The target is the phosphate ABC transporter substrate-binding protein from Vibrio.

Target sequence: MRLKVKGVYLSRLNYLCLLCLFSFQVTAYDYAIVSLNHDFPSLRSSQVKMLYRGRLTSISGTRTRLVDLPAVSNQREEFYLKILGKNPSQMNAIWARQSFSGKAKAPFELKTENPLDVIQWLNKHQNGIAYLPINNVTIDMNILYKTDN

Starting minibinder sequence: MSYDELEDLSDTVELEVSRVFRELGLPDSGPIPADVVTSTFRAVARASGEASEEEIERVAEQISQELRRDQ

Backbone model:
Amino acid sequence: MRLKVKGVYLSRLNYLCLLCLFSFQVTAYDYAIVSLNHDFPSLRSSQVKMLYRGRLTSISGTRTRLVDLPAVSNQREEFYLKILGKNPSQMNAIWARQSFSGKAKAPFELKTENPLDVIQWLNKHQNGIAYLPINNVTIDMNILYKTDN
Amino acid sequence: MSYDELEDLSDTVELEVSRVFRELGLPDSGPIPADVVTSTFRAVARASGEASEEEIERVAEQISQELRRDQ
């Protein structure tokens, strides 16, 4: 296996400073990644990122399904920036490439950001994974990751 | 290294750490010690033969700092 660990690392500190600036721009909510599957373990931030970029399609050997909020949702954009470190255009490009390869299925897009629509989708998809503001998480949800530190 | 290449490296190390933990019967999700991740990175980077020891240690330190901030 080859790793590309060349020259670009010399500017890595400037890179990280730029990423930190983007992280401070907007946040109205803390978000949780949830499932109704209580056998799913807690996830690391890196695993959440890989899941939503299609690099990870299973948790503990169980194939997952993802749901996304509508493209116009401010909560979707906040989740992308705060947890995934991507803007919507970057995420669209990632999933356009993934759909071409056939390796992973893009998240199912809900019609509203209403928490009831998230819950209804989770009830229909046994190994489904969703995100929503922490204050909308219900007692029946297994929290796999959350942003409150 | 581009943003995409750095991200690919991070993903590769995470997948390798997860695989090793699973083979050892350890939890392969949730927080993991930064020294386990950086040791895995050093091993992978040395096996590639493409980076000097100085580059490897500098990147390992950056990964450790990112893990503290990210977790």
């Amino acid at each position: 296996m080859r790793l590309k660990v060349k020259g670009v690392y010399l500017s890595r500190l400037n890179y990280l400073c730029l990423l930190c600036l983007f992280s401070f721009q907007v946040t109205a909510y803390d978000y949780a990644i949830v499932s109704l599957n209580h056998d799913f373990p807690s996830l690391r931030s890196s695993q959440v990122k890989m899941l939503y970029r299609g690099r990870l399609t299973s948790i503990s050997g169980t194939r997952t399904r993802l749901v996304d909020l509508p493209a116009v949702s401010n909560q979707r954009e906040e989740f992308y920036l705060k947890i995934l470190g991507k803007n919507p255009s970057q995420m669209n490009a990632i999933w356009a490439r993934q759909s071409f390869s056939g390796k992973a299925k893009a998240p199912f897009e809900l019609k509203t950001e209403n928490p009831l629509d998230v819950i209804q989708w989770l009830n229909k998809h046994q190994n489904g994974i969703a995100y929503l503001p922490i204050n909308n998480v219900t007692i029946d949800m297994n929290i796999l990751y959350k942003t409150d530190n | 290294m581009s943003y995409d290449e750095l991200e690919d490296l991070s993903d590769t190390v995470e997948l390798e750490v997860s695989r090793v933990f699973r083979e050892l019967g350890l939890p392969d999700s949730g927080p993991i010690p930064a020294d386990v991740v950086t040791s895995t990175f050093r091993a992978v980077a040395r096996a590639s033969g493409e980076a000097s020891e100085e580059e490897i240690e500098r990147v390992a330190e950056q990964i450790s700092q990112e893990l503290r901030r990210d977790q």

All structures and binding outcomes described here are computed predictions rather than measurements.

Round 1 changes the binder's L to Q at position 6 and E to L at position 14. Predicted binding is sharply reduced, and the variant cannot be placed reliably on the target. In the binder's first helix, L6 has no stable contact, but E14 forms a salt bridge with target R44, hydrogen bonds to S46 and rests against M50. Leucine can make neither polar interaction, which may contribute to the loss.

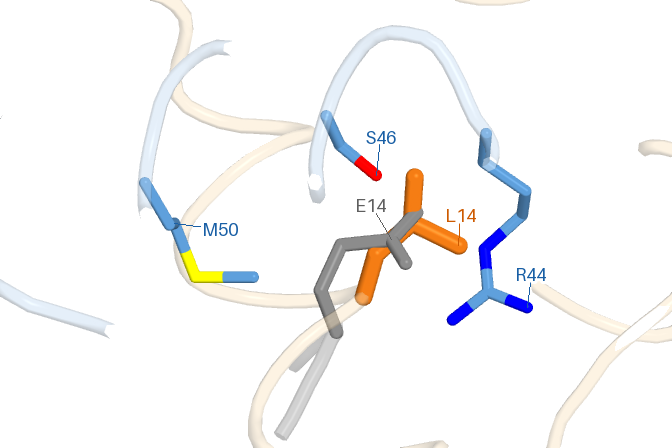
E to L at position 14, overlaid on the parent pose, with the old side chain gray, the new one orange and target R44, S46 and M50 blue. Only one of the repeated predictions is pictured each time, with dashes for its possible hydrogen bonds; the text counts only contacts that most of the models share.

Round 2 pairs D to F at position 4 with L to I at position 9. The modelled interface deteriorates severely, leaving no dependable binding mode. Neither of these first-helix positions has a lasting target contact in the parent sequence, so lost contacts do not explain the result.

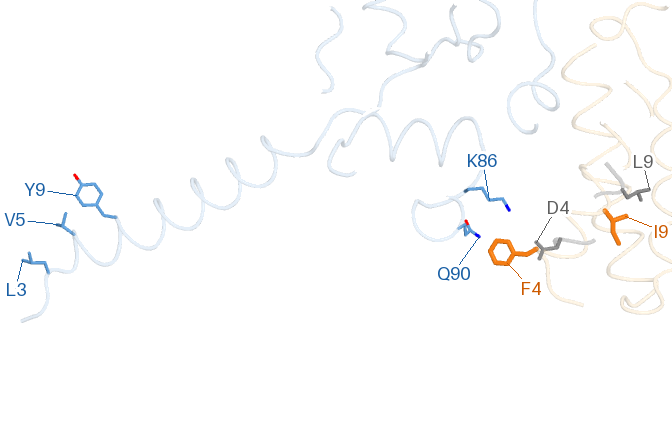
D to F at position 4 and L to I at position 9, with target L3, V5, Y9, K86 and Q90.

In round 3, A to V at position 45 and E to F at position 50 are predicted to diminish binding greatly. The binder's placement becomes uncertain, although A45, in its second helix, and E50, in the following loop, have no consistent target partner to lose. The cause is unclear.

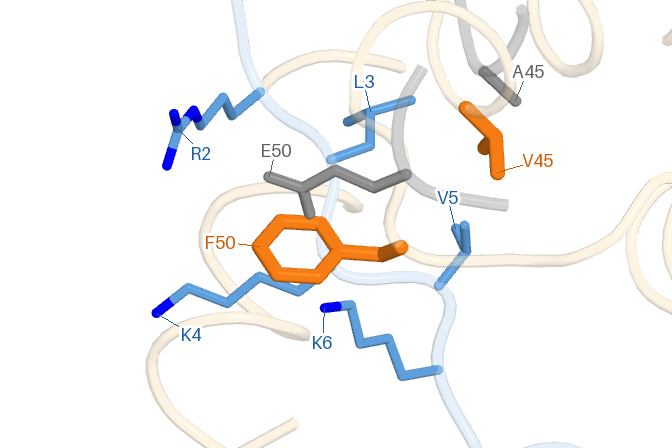
A to V at position 45 and E to F at position 50, overlaid on the parent pose, with target R2, L3, K4, V5 and K6.

Round 4 introduces Y to L at position 3 and Q to E at position 62. Predicted binding is greatly improved, and this becomes the parent sequence. Neither position steadily engages the target before or after. The binder shifts, however, and its third-helix E66 now hydrogen bonds to target S45 and lies against S46 and K49. The benefit seems indirect and cannot be assigned to either mutation alone.

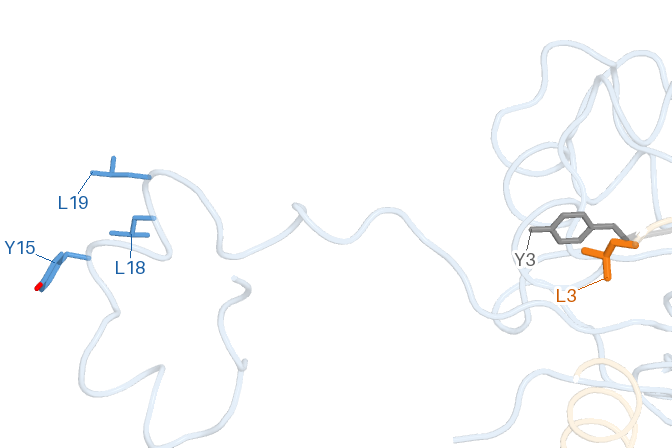
Y to L at position 3, with target Y15, L18 and L19.

Round 5 makes E to N at position 14 and R to E at position 69. Predicted binding is strongly reduced, with no well-defined complex. Neutral asparagine cannot keep the salt bridge from binder E14 to target R44, while binder R69 only grazes target S45 beforehand. Either the lost bridge or the charge reversal could matter.

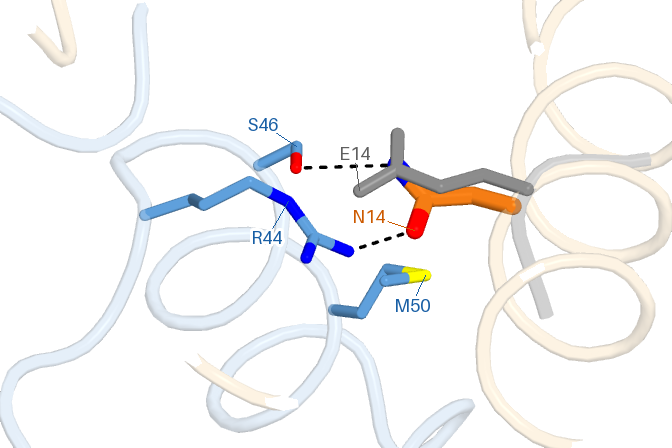
E to N at position 14, with target R44, S46 and M50.

Round 6 combines T to D at position 12, E to N at position 14 and P to L at position 33. The modelled interface deteriorates markedly. Binder D12 gains a salt bridge to target R55, but N14 keeps only the packing against target M50, and position 33 stays out of steady contact. The binder's D28 and S29 trade target Q47 and P41 for R44, which loses its hydrogen bond to binder S18. New salt bridges evidently do not guarantee a better prediction.

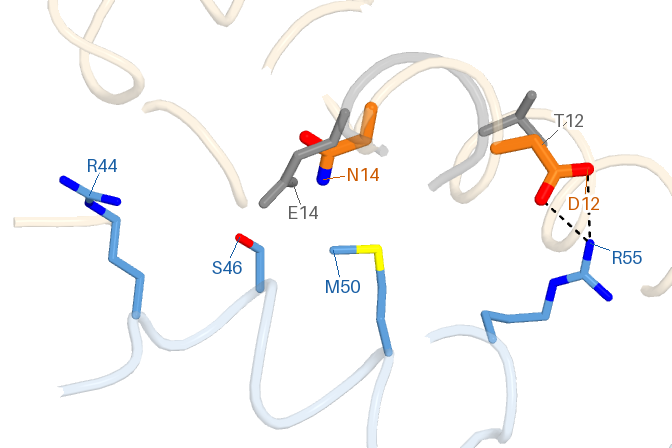
T to D at position 12 and E to N at position 14, with target R44, S46, M50 and R55.

Round 7 brings E to N at position 14, Q to E at position 65 and D to E at position 70. Together they are predicted to diminish binding steeply, and no reliable pose emerges. In the parent sequence, E14 and D70 both lean on target R44, and D70 hydrogen bonds to the backbone of target S45, while Q65 has no regular partner. Disturbing both neighbours of R44 at once may be costly.

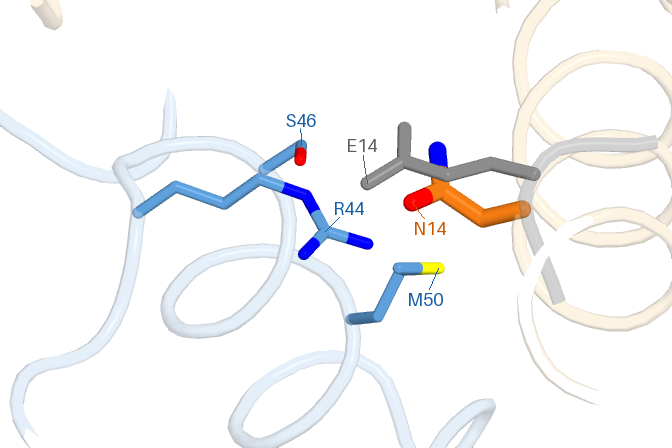
E to N at position 14, overlaid on the parent pose, with target R44, S46 and M50.

With T to D at position 12 and Q to E at position 65 in round 8, predicted binding is much reduced. Binder D12 turns a glancing contact with target R55 into a salt bridge, and E65 finds no partner. Binder D28 loses its backbone hydrogen bond to target Q47, but these changes do not readily explain so large a drop.

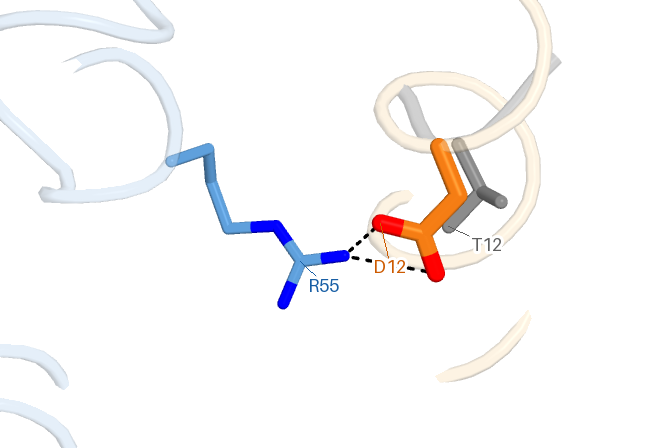
T to D at position 12, with target R55.

Round 9 tests T to R at position 12 and D to S at position 28. The modelled interface deteriorates badly, and the binder's position is unresolved. Arginine would put positive charge beside target R55, which threonine only brushes, so repulsion is plausible. Serine might also alter the binder loop where D28 makes a backbone hydrogen bond to target Q47.

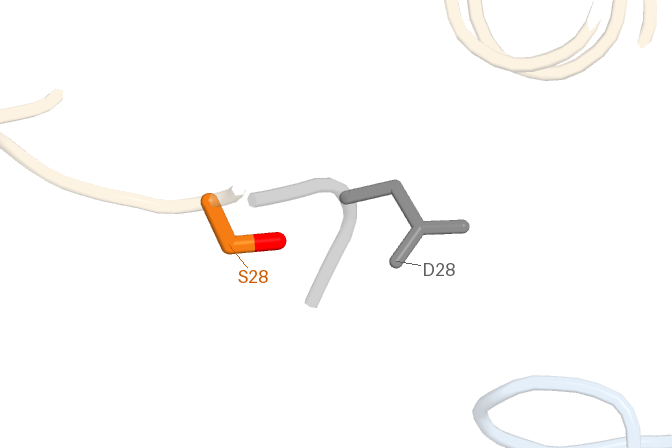
D to S at position 28, overlaid on the parent pose, with no target residue near enough to draw.

In round 10, the mutations are E to D at position 14 and E to V at position 66. Predicted binding is heavily reduced, without a trustworthy pose. Aspartate keeps the charge but may fall short of target R44 and S46. Valine can supply neither the salt bridge to target K49 nor the hydrogen bond to S45 that binder E66 provides.

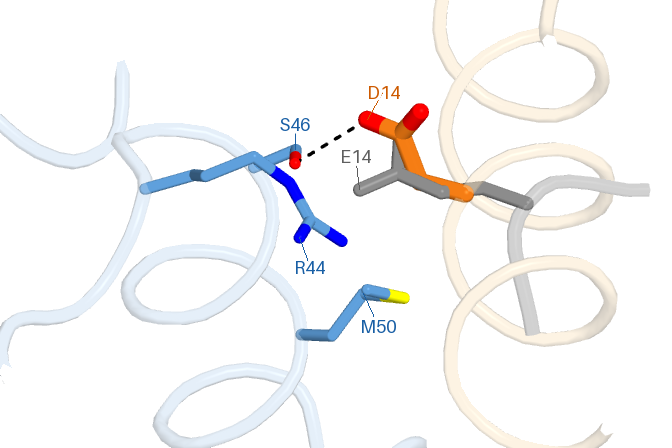
E to D at position 14, with target R44, S46 and M50.

Round 11 changes L to Y at position 3, I to R at position 63 and D to E at position 70. The modelled interface improves, and all three mutations enter the parent sequence. The contacts explain little: binder Y3 has no stable partner, R63 approaches the like-charged target R53, and E70 gives up the aspartate's hold on target R44 and S45. A new hydrogen bond from binder E66 to the backbone of target S46 may help.

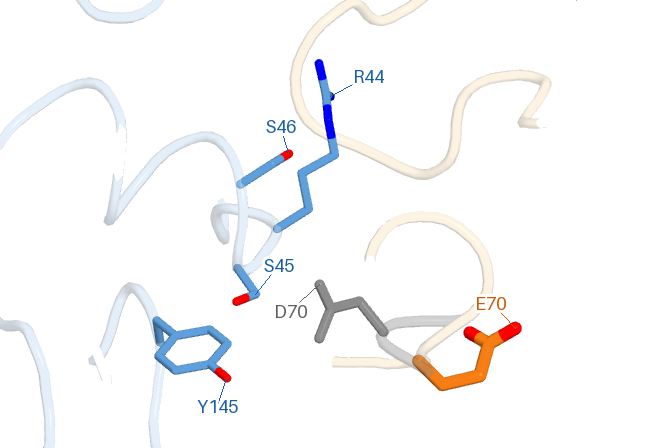
D to E at position 70, with target R44, S45, S46 and Y145.

Round 12 applies T to D at position 12 and E to N at position 14. The pair is predicted to boost binding and is carried forward. Position 12 exchanges a hydrogen bond with target R55 for a salt bridge, while N14 releases target R44 and S46 but stays against M50. The binder moves, pairing its D4 with target R97 and its D28 with target R44, though binder D11 loses its bridge to R55. Both mutations also appear in round 6, so the different outcome presumably reflects the newer parent sequence, the retained binder P33, or both.

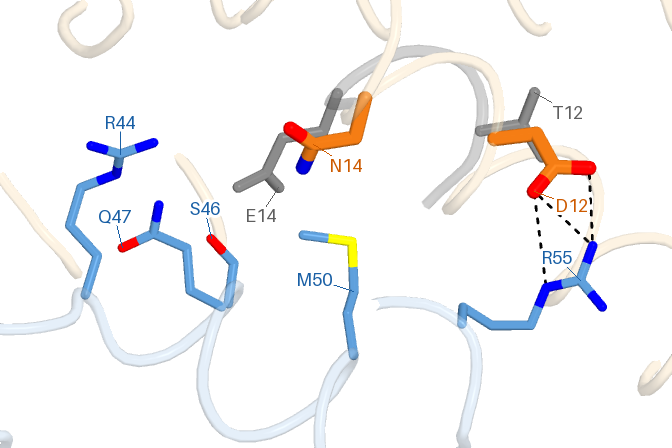
T to D at position 12 and E to N at position 14, with target R44, S46, Q47, M50 and R55.

Round 13 combines D to E at position 8, D to Q at position 12 and D to I at position 28. Predicted binding is drastically reduced, and the binder has no clear placement. In the parent sequence, D8 pairs with target R55 and R97, D12 with target R55, and D28 with target R44. Lengthening the first acid and neutralising the others probably undermines this charge matching.

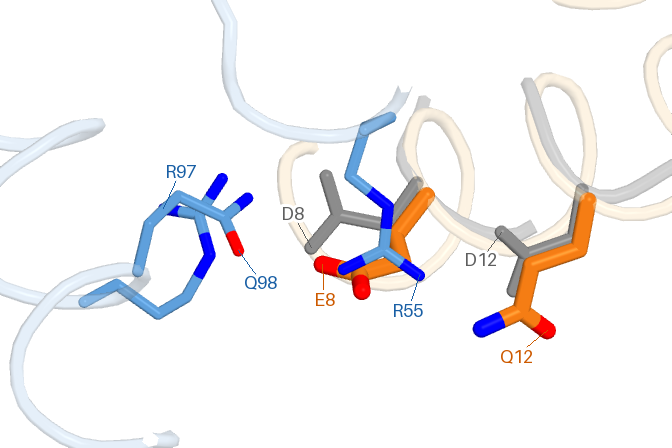
D to E at position 8 and D to Q at position 12, overlaid on the parent pose, with target R55, R97 and Q98.

After D to E at position 4 and E to Q at position 70 in round 14, the modelled interface deteriorates sharply and the pose becomes doubtful. In the current parent sequence, D4 pairs with target R97, and E70 now bridges to target R44 and hydrogen bonds to S45 and S46. The substitutions look conservative, but length at position 4 or charge at position 70 may be important.

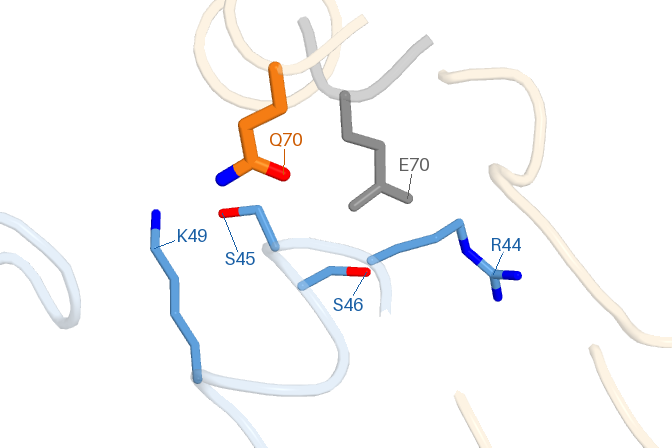
E to Q at position 70, overlaid on the parent pose, with target R44, S45, S46 and K49.

Round 15 makes D to A at position 8 and D to H at position 11, which is predicted to diminish binding greatly. Between them, the original aspartates form salt bridges with target R53, R55 and R97. Neither replacement holds a target contact, and the binder adopts a different pose, suggesting that one or both acids anchor its first helix.

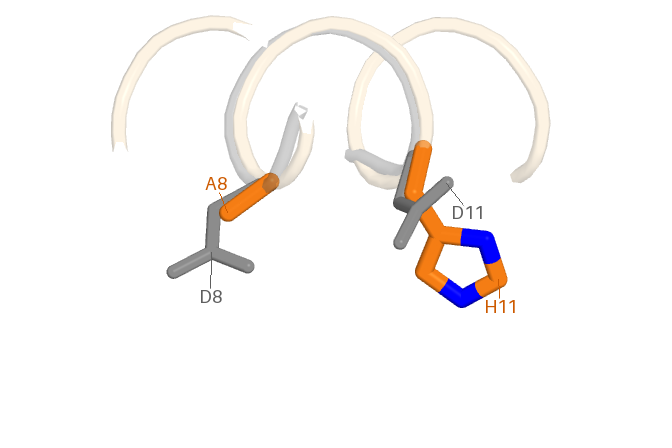
D to A at position 8 and D to H at position 11, with the old binder overlaid on the new pose and no target residue near enough to draw.

Round 16 introduces Y to H at position 3, D to E at position 11 and S to F at position 18. Predicted binding is severely reduced, with no convincing arrangement of the complex. Binder D11 fits against target M50 and R55 while pairing with R53, and a longer acid may fit poorly. Binder Y3 and S18 merely skim target K86 and R44, respectively, though a bulky phenylalanine could crowd R44.

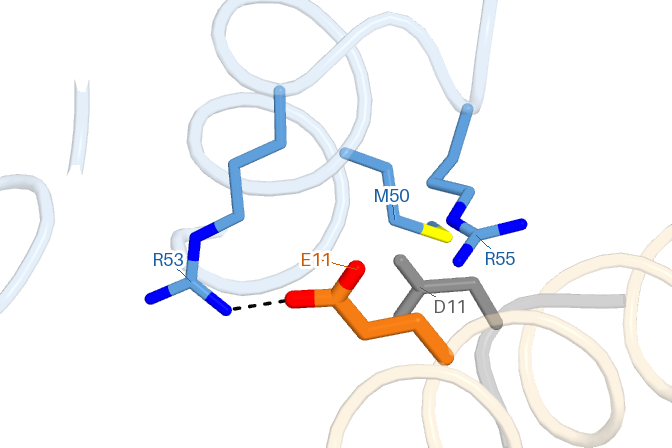
D to E at position 11, with target M50, R53 and R55.

Round 17 tests Y to L at position 3, S to A at position 18 and R to K at position 19. The modelled interface deteriorates greatly. None of the new side chains steadily meets the target, and losing faint contacts with target K86 and R44 hardly accounts for the size of the effect.

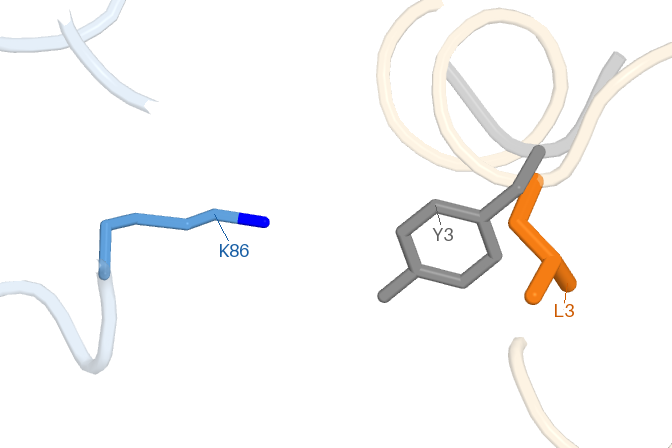
Y to L at position 3, with target K86.

The best design overall comes from round 12, with a confidently modelled interface and predicted binding greatly improved over the start. It carries T to D at position 12, E to N at position 14, Q to E at position 62, I to R at position 63 and D to E at position 70.

Final sequence: MSYDELEDLSDDVNLEVSRVFRELGLPDSGPIPADVVTSTFRAVARASGEASEEEIERVAEERSQELRREQ

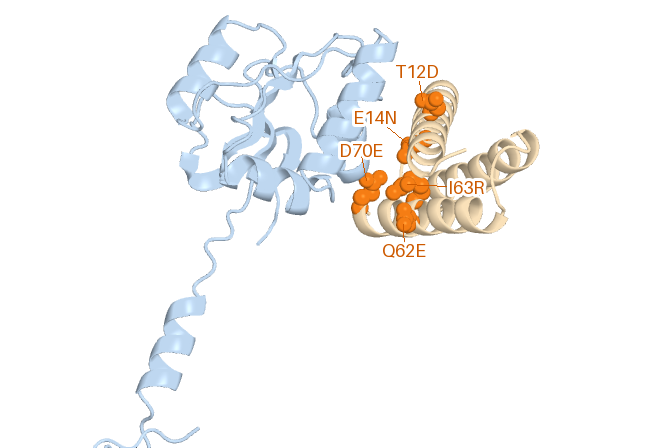
The whole final complex, with the target pale blue, the binder pale orange and side chains that differ from the start as orange spheres.

The predictions favor an acidic binder face against this basic target surface. On the binder's first helix, aspartates at positions 4, 8, 11 and 12 and glutamate at position 7 meet target R53, R55, K86 and R97. Binder L15 adds hydrophobic packing around target M50 and L56, with binder N14 also against M50. The binder's D28 and E70 pair with target R44, and its E66 pairs with target K49. Asparagine at position 14 is favored only in a design where those other acids engage R44.

The predictions disfavor variants that neutralise these acids, lengthen the first-helix aspartates, or place arginine at position 12 or a bulky ring at position 18. Positions without direct contacts are not automatically safe to change. Because every mutation comes with others, these preferences apply to combinations, and a mutation disfavored in one setting can be worth revisiting on a new parent sequence.